# Minibinder replacements against 6939_t:CDS:1

Target, the Glomeromycetes protein 6939_t:CDS:1 (possibly one domain of it): MESNIGIESNTNHELREYSHDDRERPPNEIWFYNRGEAYFELSNFAEGFPILAYLPISSTNKAMIDSTCQDKWPTSEHLFQAMKFRETRPDIAEKIRHCSSARDALNLSRLHPEFIDPTWHETKLEVMEWVVKQKFTQHKVLADILLATGDKILVEHTQFDKFWGDGGNGQGNNHLGKVLMRVRSSIREARM

Starting binder, 63 residues: MTFTPAEIERLLDAVFRADDDDLDDLPFFRALAAAYEREYGPNLEDPAYRYLLVVIARLEAQQ

A model of the two together, with the target as the first chain:
Amino acid sequence: MESNIGIESNTNHELREYSHDDRERPPNEIWFYNRGEAYFELSNFAEGFPILAYLPISSTNKAMIDSTCQDKWPTSEHLFQAMKFRETRPDIAEKIRHCSSARDALNLSRLHPEFIDPTWHETKLEVMEWVVKQKFTQHKVLADILLATGDKILVEHTQFDKFWGDGGNGQGNNHLGKVLMRVRSSIREARM
Amino acid sequence: MTFTPAEIERLLDAVFRADDDDLDDLPFFRALAAAYEREYGPNLEDPAYRYLLVVIARLEAQQ
């Protein structure tokens, strides 16, 4: 059973393990990730929950944008990806806002790595928490769903993302789940 | 390779959505690319497949 460790020609077992998630979900956890499954609305890719937010722009770029219009972000993914460019290239942030899907928003962001805010690596967790808070405070149905999870551990269950998710094996940092649980606590306290 | 087309697509989506800094399993990504290519051919118009190739190239350069 351990004989396939380190052998590239025997990758079929690794592919089966990754594609067949056999890990049993603990009863105190809620796993979310895939479209069409329960709790997909916790994902940044969920549609139907637009966020109204004003992104700060430089004063020169603000003169070119109607300052009386509230910006509408189709998903939290659109908003999160646009935050990478809000100071450096507001025109790219605006193009991201107009993408028809979260997938397109992410793809557009990846076409412009040279314009990502140089502090992004250090600030992305704070940005995600702000974005998630906007989403869940602006939509009562989402706030209610989040509160209804009680004290369960919220896990972005996905095979490769070890920063935002659990890496599939539970060893990832699960930062998106942690952000959601902090936002849950914040909403609960505000309603007290 | 034993993955269905649906499994290949789901795994490719998981790679695509992952934080760039966390993608580090080069043998797996090579196997996934090979599986995709057997099923669909090397379709460079698919943004998720293109991204998988970028990830592979980046990891190979780090070795």

The site combines target loops carrying Y33, F160 and W164 with a helix bearing R103 and R110. The binder surrounds target F160 with nonpolar side chains, lays its F16 against that helix, and presents an acidic loop at positions 19–22. All structures and binding effects here, however plausible, are computed rather than measured.

## D19E/P47S

The predicted effect of D19E/P47S is positive. Binder D19 has a salt bridge to target K124 and hydrogen bonds to D161 and W164, whereas the longer E19 only rests against W164. Position 47 remains peripheral. Binder A14 gains packing and a backbone hydrogen bond with target Y33, but the contacts do not clearly explain the improvement. Both replacements enter the working design.

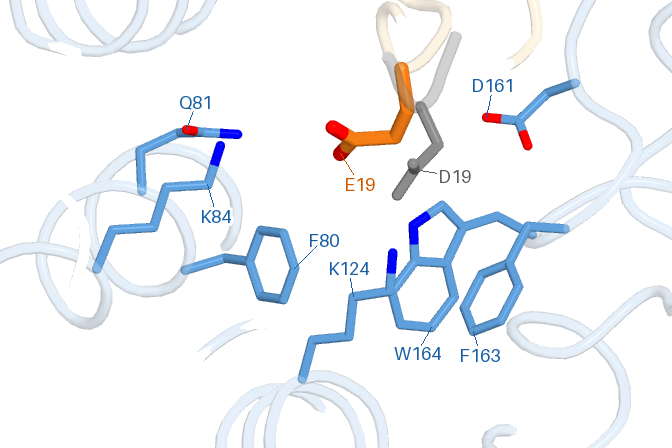
D19E near target K124, D161 and W164, with the old side chain gray, the new one orange and target residues blue. Only one of the repeated predictions is pictured each time, with dashes for its possible hydrogen bonds; only those that persist from model to model count as bonds in the text.

## M1A/A14I

With M1A/A14I, predicted affinity decreases sharply, and no reliable pose emerges. Binder M1 normally touches target L15, while A14 sits against Y33 and F160. A branched isoleucine may crowd that spot, though losing methionine could also contribute.

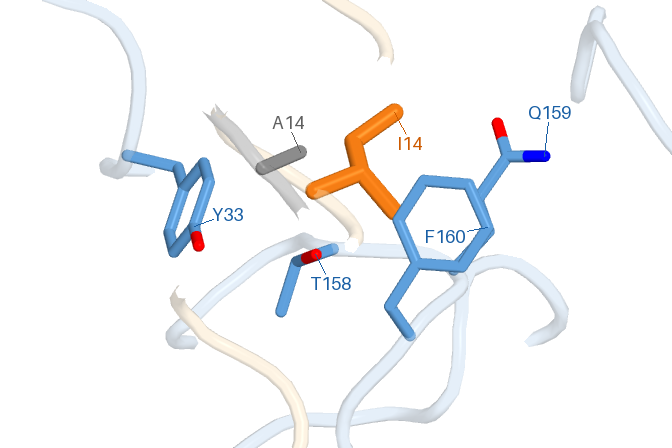
A14I overlaid on the earlier pose, beside target Y33 and F160.

## A14L/D20N

A14L/D20N is far inferior by the score and also leaves the pose uncertain. Leucine adds bulk beside target Y33 and F160, and neutral asparagine cannot keep binder D20's salt bridge to target R110. Either could be responsible.

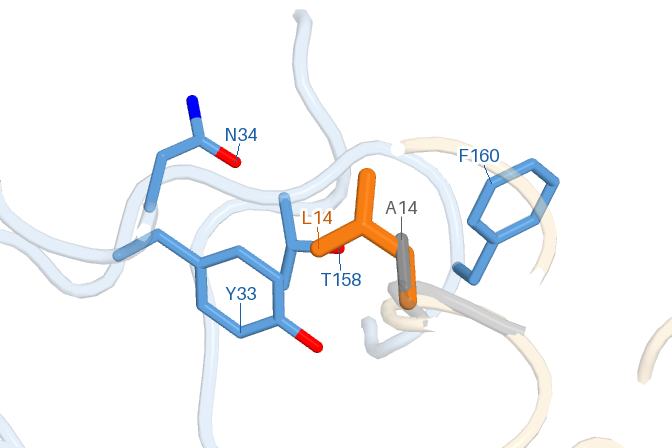
A14L overlaid on the earlier pose, among target Y33, N34, T158 and F160.

## D13Y/E19Q

Computed binding goes down steeply with D13Y/E19Q, and the binder's placement is unresolved. Binder D13 pairs with target R35 and R103, and E19 lies against W164. Both replacements remove a negative charge, and losing D13's salt bridges is a plausible cause.

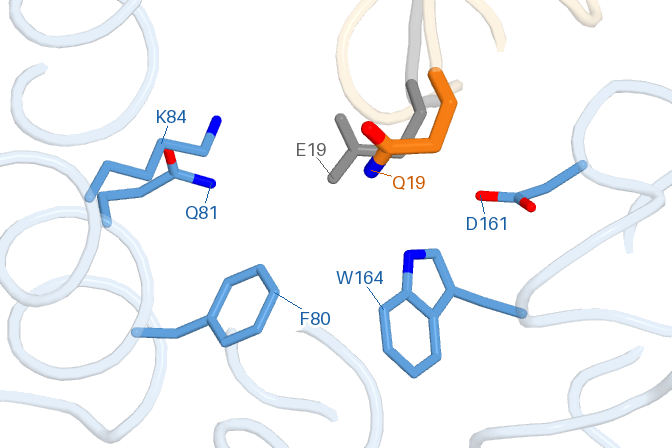
E19Q with target Q81, K84, D161 and W164.

## A18S/V54E

Predicted affinity increases greatly with A18S/V54E. Binder S18 keeps alanine's packing on target F160 and backbone hydrogen bond to R110, and adds a hydrogen bond to the F160 backbone. Position 54 has no lasting target contact before or after, so the small hydroxyl-bearing serine is the likelier contributor, though it is not tested alone.

Both replacements are carried forward. In this working design, binder D20 contacts target D161 and K162, while E19 forms a hydrogen bond with target Q81 and a salt bridge with K84.

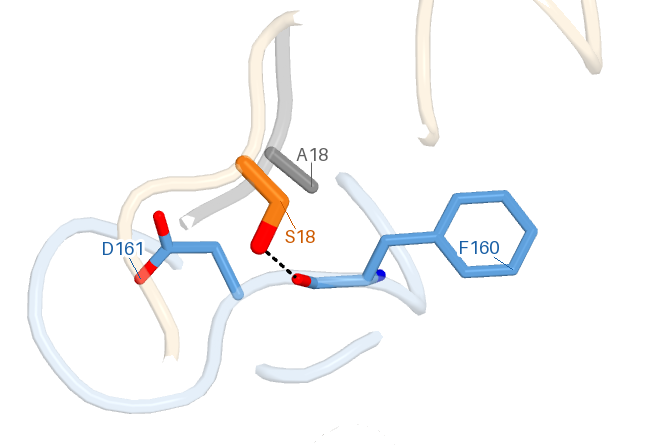
A18S beside target F160 and D161.

## E19F/Y51N

E19F/Y51N has a strongly negative predicted effect. Binder F19 still lies against target W164 but loses the polar links to Q81, K84 and D161. In the third helix, the short N51 hardly reaches target R110, which tyrosine leans on. The two losses cannot be weighed separately.

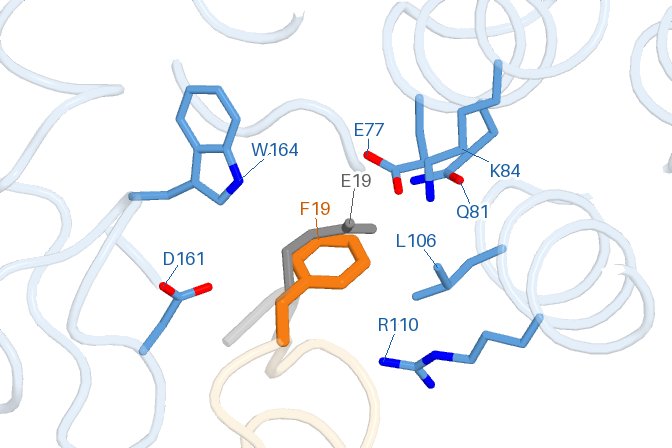
E19F with target Q81, K84, D161 and W164.

## T2P/F3M

T2P/F3M leaves computed binding essentially unchanged. Neither original residue holds a steady target contact. In a shifted pose, binder P2 grazes the target's N-terminal region and M3 meets target L15, but binder F29 leaves target F160. These exchanges bring no net benefit, and the working design stands.

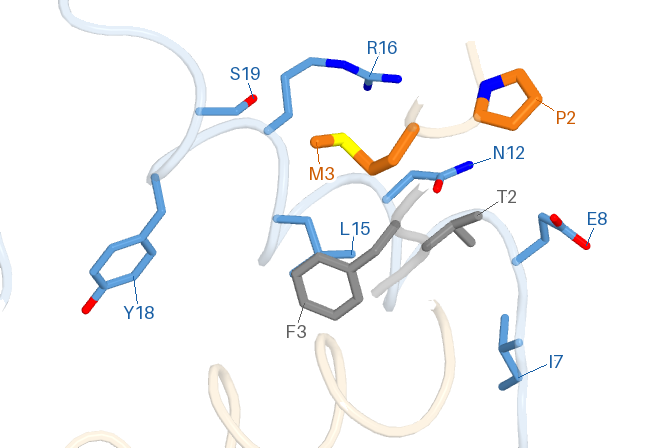
T2P/F3M near target E8, N12, L15 and R16.

## L23H/Y51F

By the score, L23H/Y51F is much inferior. As the pose moves, the binder's loop residue 23 trades nonpolar packing on target F160 for a hydrogen bond to the Q159 backbone, probably a poor exchange. Binder F51 still rests on target R110, although its missing hydroxyl may matter too.

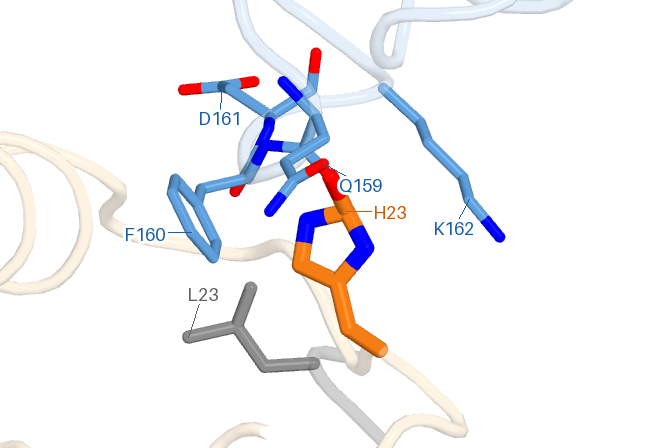
L23H beside target Q159 and F160.

## D20T/L23F

Predicted affinity holds steady with D20T/L23F. Binder F23 preserves leucine's contact with target F160, suggesting room for another hydrophobic residue. T20 removes a like-charge encounter with target D161 and packs against F163. In the shifted pose, binder D24 gains a salt bridge to target K162, while binder D13 loses its bridge to R103. The pair is not kept.

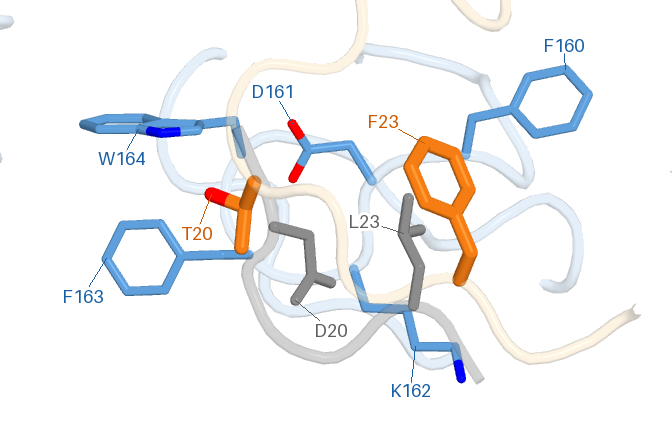
D20T/L23F along the target loop from F160 to W164.

## E7A/F28P

The predicted effect of E7A/F28P is negative. Binder position 7 has little target contact either way. F28, in the second helix, packs against target Y18 and F160, whereas P28 meets target H13, E14 and L15 in an altered pose. Proline removes the aromatic ring and may also disturb the helix.

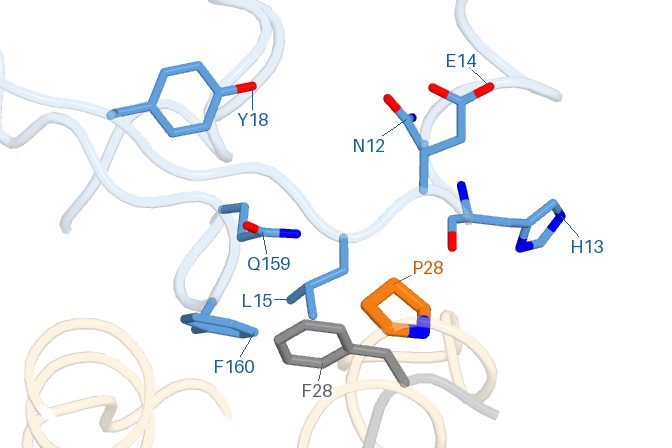
F28P with target H13, E14, L15, Y18 and F160.

## A14E/F16A

Computed binding goes far down with A14E/F16A. Binder E14 retains the contacts with target Y33 and F160 and adds hydrogen bonds to T158 and Q159, so a longer side chain can fit here. Binder A16 still touches target R103 and bonds to R110 through its backbone, but no longer covers L106 and N107. That lost packing is the more evident explanation, though it is not isolated.

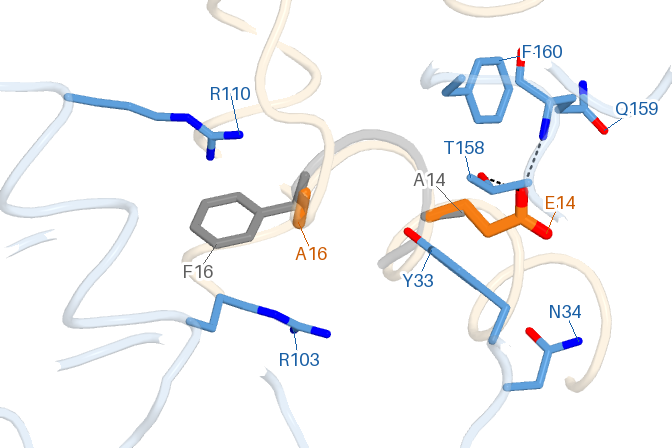
A14E/F16A with target Y33, R103, R110, T158 and F160.

## V15F/D46T

Predicted affinity decreases with V15F/D46T. Binder F15 touches target F160 as valine does, and the pose shifts, perhaps to accommodate the ring. T46 gives up aspartate's salt bridge to target R103, a loss that a new hydrogen bond from binder S47 may not repay.

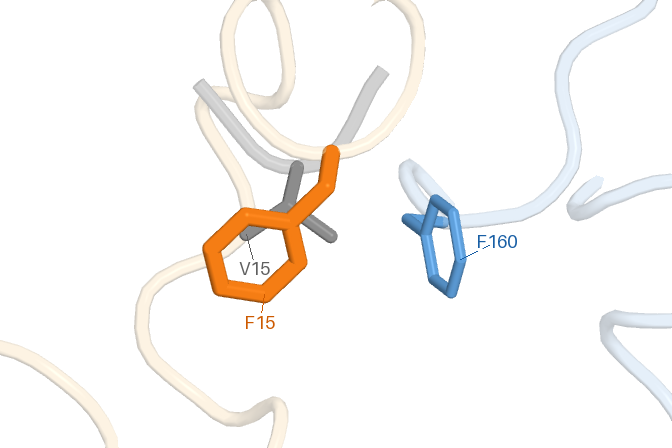
V15F against target F160.

## S18T/E19A

The predicted effect of S18T/E19A is neutral. Binder T18 keeps the backbone bond to target R110 and the packing on F160, but lacks serine's hydrogen bond to F160. A19 sheds glutamate's polar links, along with its unfavorable proximity to target E77. The pose adjusts, and binder Y51 gains a hydrogen bond to target R110. The lost bonds thus appear dispensable in this combination, which is not carried forward.

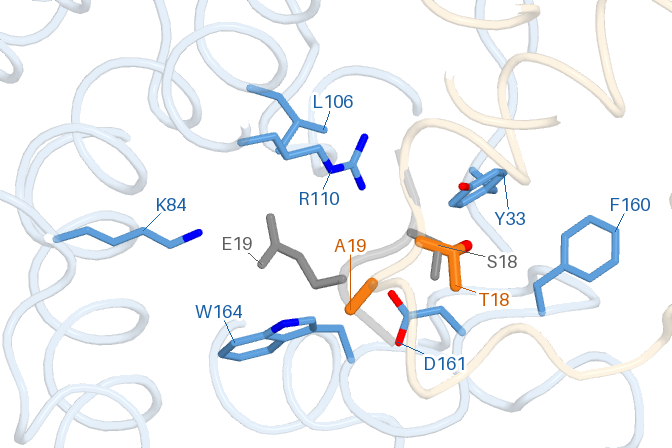
S18T/E19A near target K84, R110, F160 and W164.

## D21P/F28Y

D21P/F28Y is about level by the score. Binder position 21 stays at the margin, brushing target F160 instead of H121. Y28 preserves the aromatic contacts with target Y18 and F160 and also reaches L15 as the pose shifts. Tyrosine seems an adequate substitute, but the working design remains as it is.

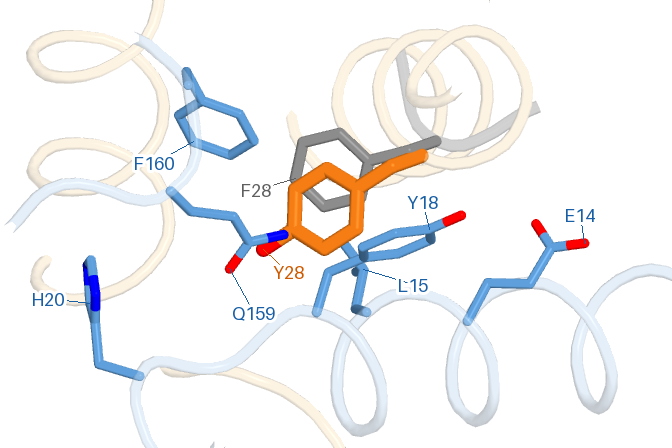
F28Y among target L15, Y18 and F160.

## S18A/E19D

Computed binding goes down with S18A/E19D, which restores both starting residues. Binder A18 loses the hydrogen bond to the target F160 backbone, and the shorter D19 pairs with target K124 instead of K84. The pose shifts, and binder A14 loses its bond to target Y33. Since S47 and E54 are still present, the result supports a contribution from the binder's 18–19 pair.

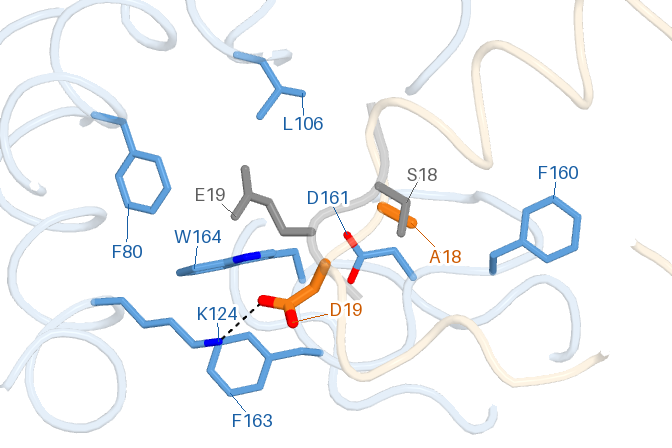
S18A/E19D with target K124, F160, D161 and W164.

## The final design

The best design carries A18S/D19E/P47S/V54E, and its predicted affinity is far above that of the starting binder, with a confidently modelled interface.

Final sequence: MTFTPAEIERLLDAVFRSEDDDLDDLPFFRALAAAYEREYGPNLEDSAYRYLLEVIARLEAQQ

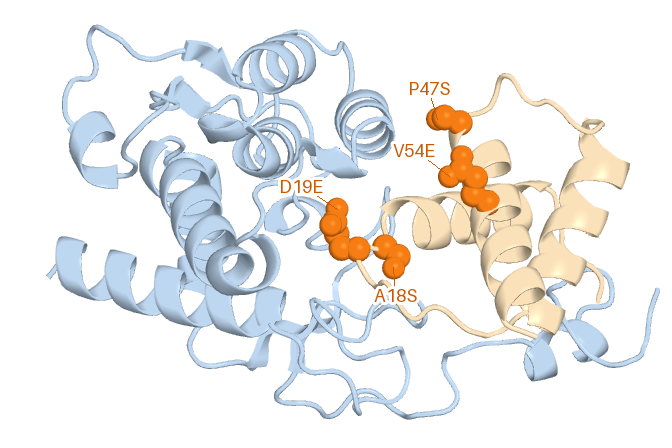
The final complex, with the target pale blue, the binder pale orange and side chains that differ from the start as orange spheres.

## What the target wants

The predictions favor a nonpolar surround for target F160, supplied by binder L11, A14, V15, L23, F28 and F29. Phenylalanine at 23 and tyrosine at 28 appear tolerated. Along the target's arginine-bearing helix, they favor aromatic F16 and Y51, with acidic D13 and D46 facing target R103. Binder R17 links to target Y33, F45 and S43, but is never varied.

In the binder loop, the favored pair is serine at 18 and glutamate at 19, although threonine with alanine scores similarly. Binder positions 2, 3 and 21 appear permissive.

The predictions argue against enlarging binder A14 or V15, shrinking F16, placing histidine at 23 or proline at 28, replacing Y51, and removing the acids at 13 and 46. Every trial changes two positions, so each of these preferences is an inference from paired replacements.